A nanobody against MiaB, variant by variant

The target is the tRNA-i(6)A37 modification enzyme MiaB from Cyanophyceae.

Target sequence, possibly a single domain: MKAAERSPRYFGRFEEVLVEGENPRDPSQVMGRTRGNRLTFFTGNLAELKGKVVKVKVTEVRPFSLTGEAVELCVSR

Starting nanobody, numbered sequentially along the chain: QVQLQESGGGLVQAGGSLRLSCAASGRTSSLRGMGWFRQAPGKEREFVATINLNIDYTYYTDSVKGRFTISRDNAKNTVYLQMNSLKPDDTAVYYCAAARRSSTLLYSEKNMAYWGQGTQVTVSS

A model of the two together, with the target as the first chain:
């Protein structure tokens, strides 16, 4: 299954993203990974979000990454 | 810099309806979200409803779900709060609030950078 064919299923969906760091190319964005290990970027403050799981609406799908809009923190446990 | 102006507050009997408006002016392209918080006398200000201006995702506190609806008019930089089935417990000063694009969570008071002066809503028995 090609990455491009699997990527469109993400558009407009909500994904849980574990925030790991800042986007080095755009400091206004954080980066993390979905449960499916997809690299995901969205606007946010790393100090607020690092290590937290964030519910993100996917707004753009690229071959090897997602971009989205954070909506809320996920409750851990 | 953003200025927020509320309108539409007033006195209404329980079960009635009001619509609040909040007009934003200034550098409104810098906003991520807008909405309302409220403060009853002697209580802390609490979250009511906000809307993410980028994706139109809406947030409501549990006590108003199903009764209040937040919406926006893109052309006027204005958000509305339609308040139906009002209860005496809804009596409060309602403040419009807005978050900068750098903020993430729109239901947190700490993420609101701009505030209006408030409009009184009074719901009588």
């Amino acid at each position: 299954m090609k990455a491009a064919e699997r990527s469109p299923r993400y558009f407009g969906r909500f994904e849980e993203v574990l925030v790991e760091g800042e986007n080095p190319r755009d400091p206004s964005q954080v980066m993390g990974r979905t449960r499916g290990n997809r690299l995901t970027f969205f606007t946010g403050n790393l100090a607020e979000l690092k290590g937290k799981v964030v519910k993100v609406k996917v707004t753009e799908v690229r071959p090897f990454s997602l971009t989205g809009e954070a909506v809320e923190l996920c409750v851990s446990r | 810099q953003v200025q927020l102006q509320e309108s539409g507050g007033g006195l209404v009997q329980a079960g009635g309806s009001l619509r609040l408006s909040c007009a934003a002016s200034g550098r409104t392209s810098s906003l991520r979200g807008m909405g309302w918080f409220r403060q009853a006398p002697g209580k802390e200000r609490e979250f009511v409803a906000t809307i993410n201006l980028n994706i139109d995702y809406t947030y409501y506190t549990d006590s108003v779900k199903g009764r209040f609806t937040i919406s926006r008019d893109n052309a006027k930089n204005t958000v509305y709060l339609q308040m139906n089935s009002l209860k005496p417990d809804d009596t409060a000063v309602y403040y419009c609030a807005a978050a900068r694009r750098s903020s993430t969570l729109l239901y947190s008071e700490k993420n609101m950078a701009y505030w209006g002066q408030g409009t009184q809503v009074t719901v009588s028995s």

All structures and binding effects here are model predictions, and experiments might show otherwise.

What does Leu105→Pro do in the binder's CDR3? Predicted affinity falls sharply. Leucine lies against the target's Glu72 and Leu73, whereas the proline variant cannot be placed reliably. The loop as it stands may need leucine's reach or its freer backbone.

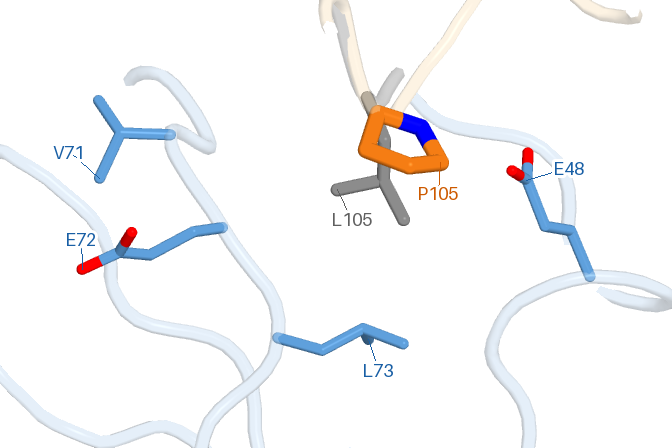
Leu105→Pro overlaid on the earlier pose near target Glu72 and Leu73, with the old side chain gray, the new one orange and target residues blue. Only one of the repeated predictions is pictured each time, with dashes for its possible hydrogen bonds; the text follows the consensus of the predictions, so the two can differ.

What about Ser108→Tyr, further along CDR3? Predicted affinity is higher, and this variant becomes the baseline. Serine makes no lasting contact, and tyrosine only grazes the target's Leu73, so the benefit may be indirect. The binder's Tyr57 and Tyr59 now rest on target Glu72, with Tyr57 hydrogen bonding to it, while Tyr59 leaves target Val71.

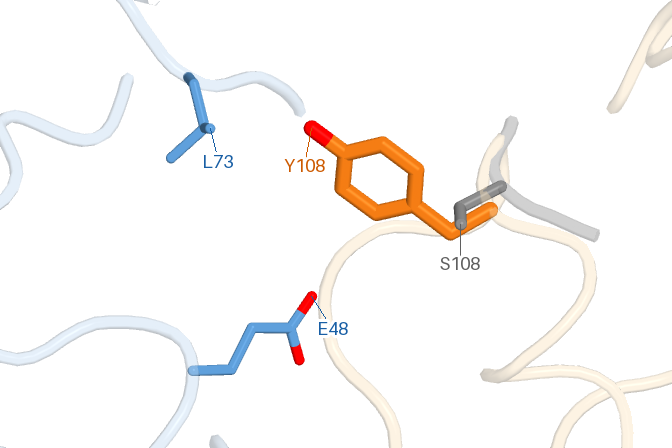
Ser108→Tyr with target Glu48 and Leu73.

How do Arg101→Lys, Thr104→Phe and Met112→Tyr fare together in CDR3? They give a better predicted binder, and all three are carried forward. Binder residue 104 trades a hydrogen bond to the backbone of target Thr43 for broader packing, extending from Gly44 to Thr43, Asn45 and Leu49. Residue 101 still just brushes Thr43, and 112 has no stable contact. The ring's larger surface is a plausible cause, but this variant cannot separate the three.

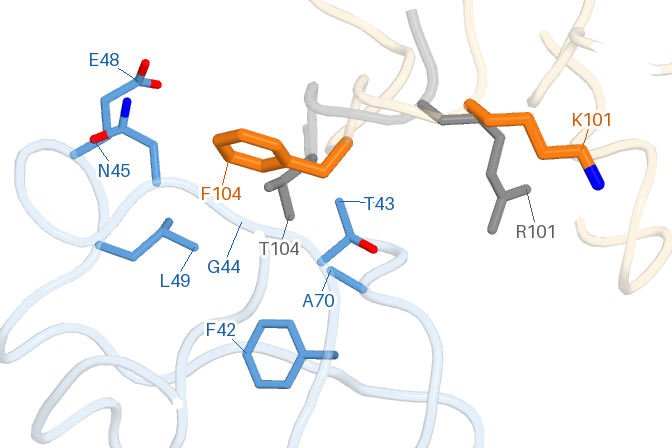
Thr104→Phe and Arg101→Lys with target Thr43, Gly44, Asn45 and Leu49.

Suppose we combine Tyr57→Ile in CDR2 with Ser102→Tyr and Leu105→Phe in CDR3? Predicted affinity is much lower, and no dependable pose emerges. In the baseline, the binder's Tyr57 covers target Phe14, Val71 and Glu72, Ser102 skims Thr43, and Leu105 meets Ala70, Glu72 and Leu73. Losing one ring or making room for two others could be responsible.

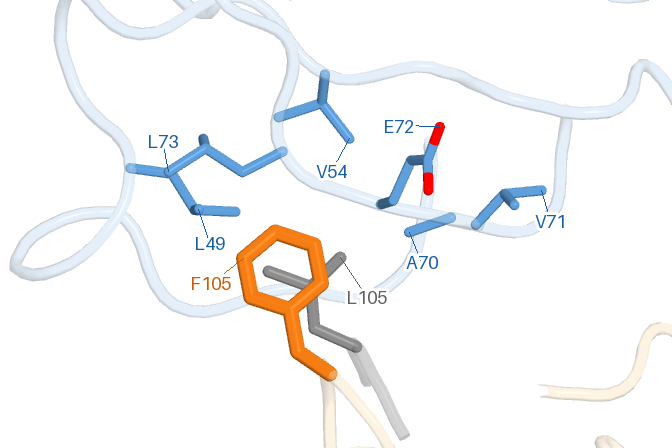
Leu105→Phe with target Ala70, Val71, Glu72 and Leu73.

What does Leu105→Pro do on the present baseline? Predicted affinity rises, and the proline stays. It keeps only target Leu73 of leucine's three partners. Beside it, the binder's Phe104 leaves target Gly44 and Asn45 and now lies against Leu49, Val54 and the stretch from Ala70 to Leu73. Proline may steady the loop and leave room for that ring, which was absent the first time, although three other positions have changed too. The same mutation can have opposite effects in different surroundings.

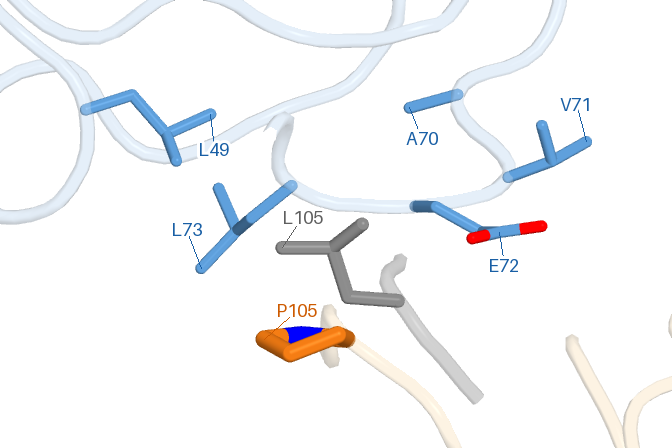
Leu105→Pro with target Leu49 and Ala70 to Leu73.

What follows from lengthening a CDR2 side chain by one carbon, with Asn52→Gln? The variant is a poorer predicted binder. Asparagine touches and hydrogen bonds to target Glu69, while glutamine bonds to the backbone of Ala70 instead. The binder's Arg32 also switches from target Thr43 to that backbone. The shorter amide seems better placed to serve Glu69.

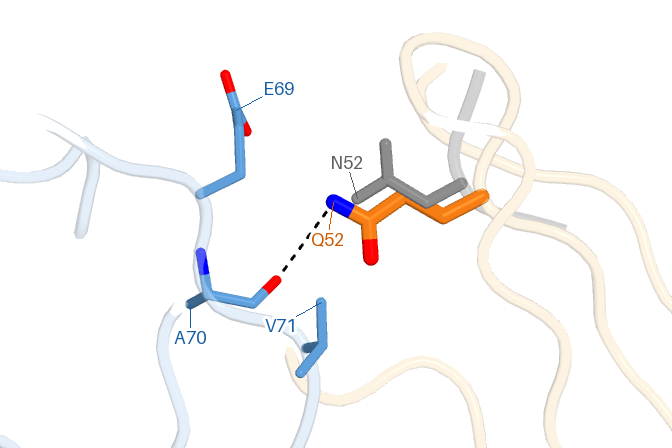
Asn52→Gln with target Glu69, Ala70 and Val71.

Does it matter where a side chain branches, as in Ile55→Leu in CDR2? Predicted affinity drops steeply. Both residues sit against the target's Lys57 and Glu69, so the contacts do not explain the loss. Isoleucine's branch near the backbone might help shape the loop.

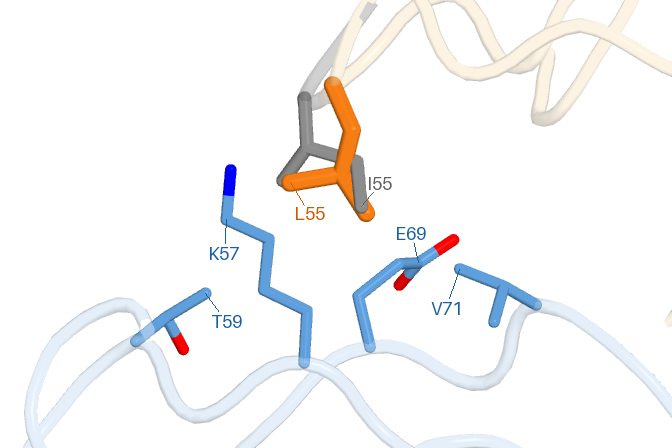
Ile55→Leu with target Lys57, Thr59, Glu69 and Val71.

What happens in CDR1 with Arg32→Tyr? Predicted affinity is lower. Arginine forms a salt bridge with target Glu69 and also lies against Thr43, hydrogen bonding to its backbone. Tyrosine touches and hydrogen bonds to Glu69 but gives up Thr43. A neutral ring is probably a weaker partner for the carboxylate than a long, positive side chain.

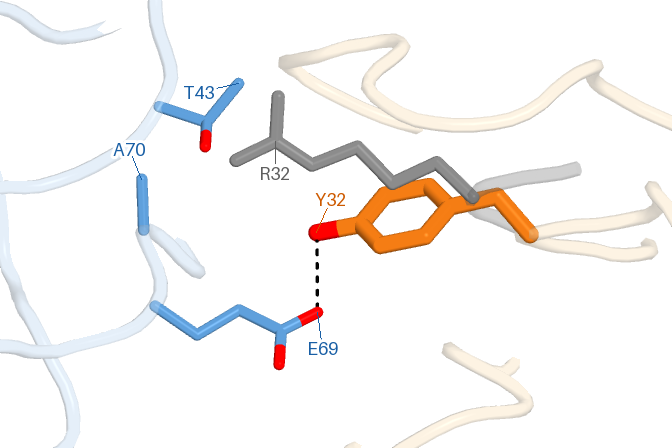
Arg32→Tyr with target Thr43, Glu69 and Ala70.

And if Ile55→Thr in CDR2 comes with Phe104→Leu and Pro105→Arg in CDR3? This is a far poorer predicted binder, with no trustworthy pose. The mutations make the residue on target Lys57 and Glu69 more polar, remove the ring from the Leu49 and Val54 patch, and put a charge where proline meets Leu73. Any of these could weaken nonpolar packing.

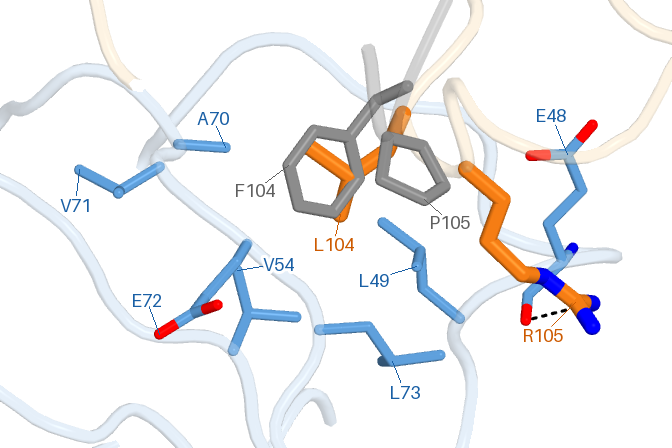
Phe104→Leu and Pro105→Arg with target Leu49, Val54 and Ala70 to Leu73.

Where do Ile55→Tyr and Tyr57→Leu in CDR2, plus Tyr107→His in CDR3, take us? Predicted affinity falls a long way, and the model cannot settle on a complex. A bulky ring replaces isoleucine beside target Lys57, and two tyrosines that touch target Glu72 go at once. Their separate effects remain unknown.

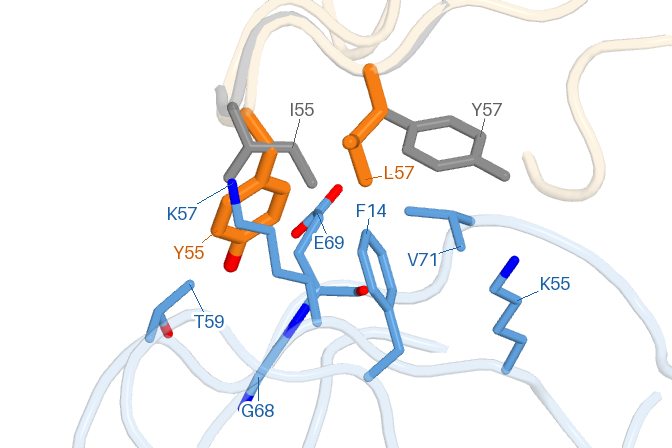
Ile55→Tyr and Tyr57→Leu overlaid on the earlier pose near target Phe14, Lys57, Glu69 and Val71.

What if only that CDR3 tyrosine changes, with Tyr107→Leu? Predicted affinity is far lower. Tyrosine rests on target Glu72 and hydrogen bonds to the backbone of Leu73, while leucine holds no consistent contact. The binder's Tyr57 and Tyr59 also stop packing against Glu72. Tyr107 thus appears to support a whole cluster, using reach and a polar tip that leucine lacks.

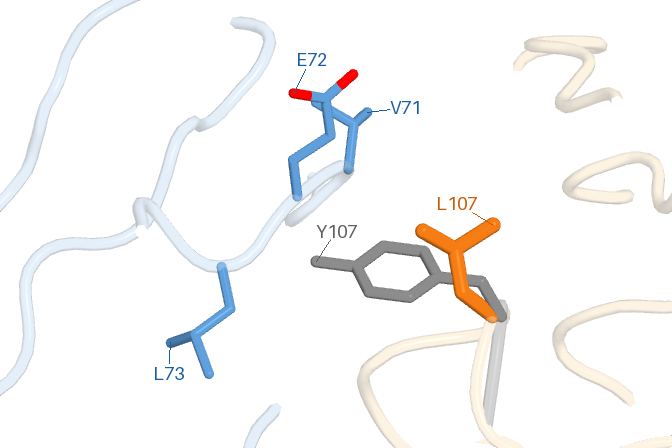
Tyr107→Leu with target Val71, Glu72 and Leu73.

How does a negative charge fare in CDR2, with Tyr57→Glu? The result is a much poorer predicted binder. Glutamate forms a salt bridge with the target's Lys57, but loses tyrosine's packing on Phe14, Val71 and Glu72 and its hydrogen bond to Glu72. The binder's Tyr59 and Pro105 lose their contacts too. An exposed ion pair probably cannot repay so much lost packing, especially near the target's own glutamates.

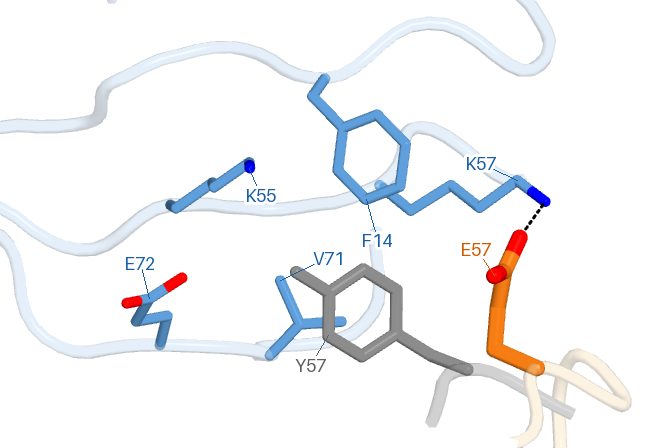
Tyr57→Glu with target Phe14, Lys57, Val71 and Glu72.

What does removing a CDR2 hydroxyl do, with Tyr59→Phe? Predicted affinity is essentially unchanged, and the baseline keeps tyrosine. Either ring leans on target Glu72, which suggests that the hydroxyl adds little in this pose.

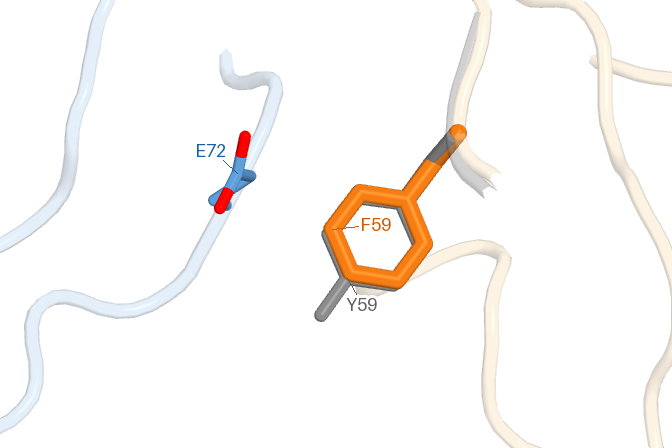
Tyr59→Phe with target Glu72.

Now what of Ser103→Ala, Phe104→Thr and Pro105→Leu in CDR3? Predicted affinity falls. Residue 103 goes from no regular contact to a light touch on target Thr43. Thr104 leaves the ring's broad patch for Gly44, while Leu105 spreads from Leu73 to cover Ala70 through Leu73. The binder's Lys110 gains a salt bridge with target Glu48, but Arg32 loses Thr43. The new contacts apparently do not make up for the old ones.

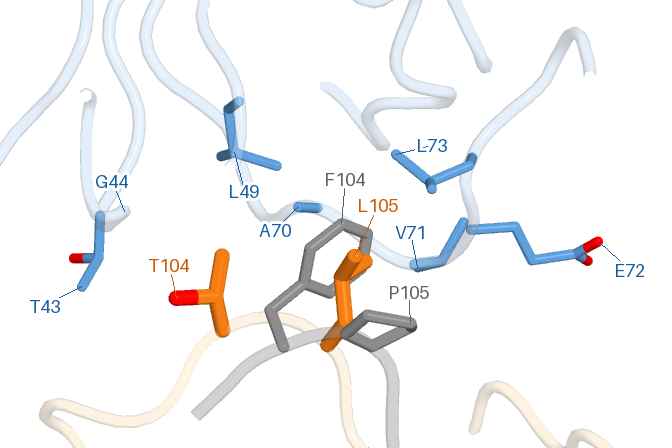
Phe104→Thr and Pro105→Leu with target Gly44, Leu49 and Ala70 to Leu73.

What does adding a hydroxyl do in CDR3, with Phe104→Tyr? Predicted affinity plunges, and the binder has no convincing position on the target. Phenylalanine sits among target Leu49, Val54 and Ala70 to Leu73, a largely nonpolar site where a hydroxyl may lack both room and a partner. This single mutation shows how selective the position is.

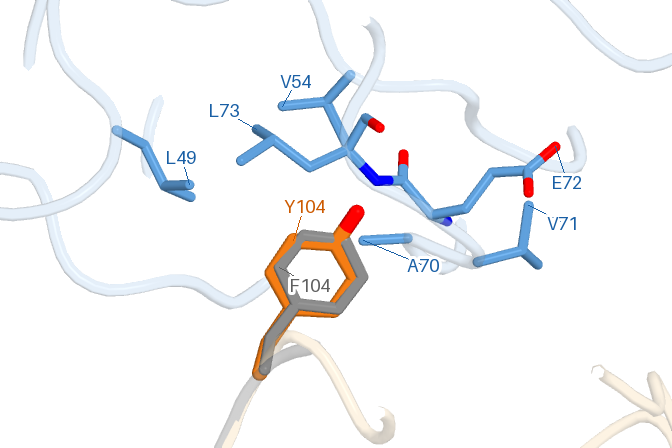
Phe104→Tyr with target Leu49, Val54 and Ala70 to Leu73.

How does CDR3 respond to Lys101→Arg, Phe104→Val and Pro105→Leu? Predicted affinity is much lower. Residue 101 loses its faint contact with target Thr43, Val104 touches only Thr43, and Leu105 adds Glu72 to proline's Leu73. Once more a smaller residue at 104 leaves the nonpolar patch, a likely contributor, though the mutations are not tested apart.

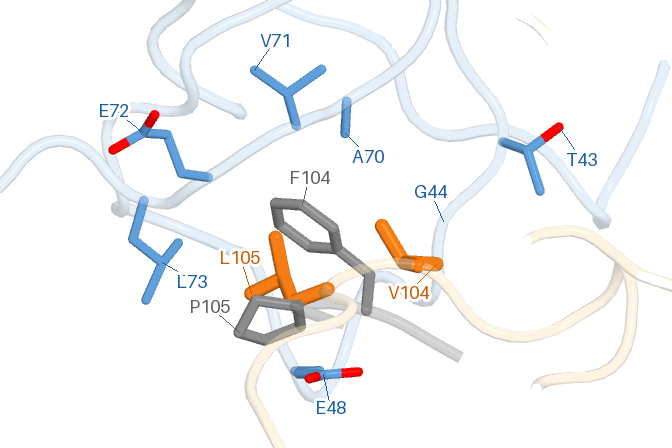
Phe104→Val and Pro105→Leu with target Thr43, Glu72 and Leu73.

The best design overall carries Arg101→Lys, Thr104→Phe, Leu105→Pro, Ser108→Tyr and Met112→Tyr, all in CDR3. It is a far better predicted binder than the starting nanobody, and its interface is modelled with confidence.

Its sequence: QVQLQESGGGLVQAGGSLRLSCAASGRTSSLRGMGWFRQAPGKEREFVATINLNIDYTYYTDSVKGRFTISRDNAKNTVYLQMNSLKPDDTAVYYCAAARKSSFPLYYEKNYAYWGQGTQVTVSS

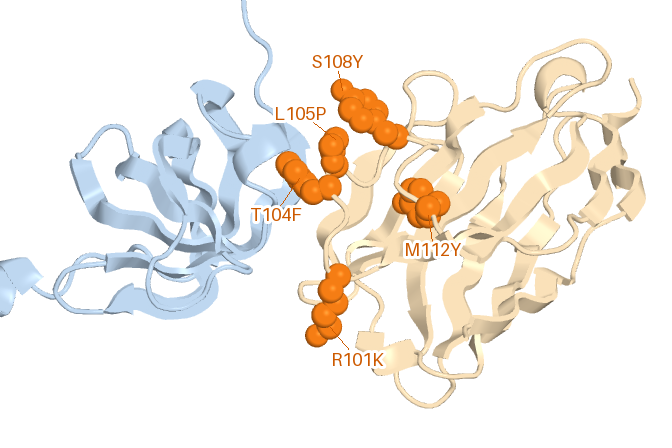
The whole final complex, with the target pale blue, the binder pale orange and the side chains that differ from the start as orange spheres.

So what does this target want? The predictions favor a binder that covers the target's strand from Glu69 to Leu73. Around target Glu69, they favor a positive Arg32, short amides at binder positions 52 and 54 that both hydrogen bond to it, and isoleucine at 55. Around target Glu72, they favor tyrosines at binder positions 57 and 107, which combine packing with hydrogen bonds, and either tyrosine or phenylalanine at 59. The patch at target Leu49 and Val54 suits phenylalanine at binder position 104, with proline at 105 favored only in the remodelled loop. Tyrosine at 108 helps despite little direct contact.

The predictions argue against a hydroxyl on the ring at binder position 104, and every variant with a smaller residue there in place of phenylalanine also ranks lower. They disfavor glutamate at 57, leucine at 55 or 107, a longer amide at 52 and tyrosine in place of the charge at 32.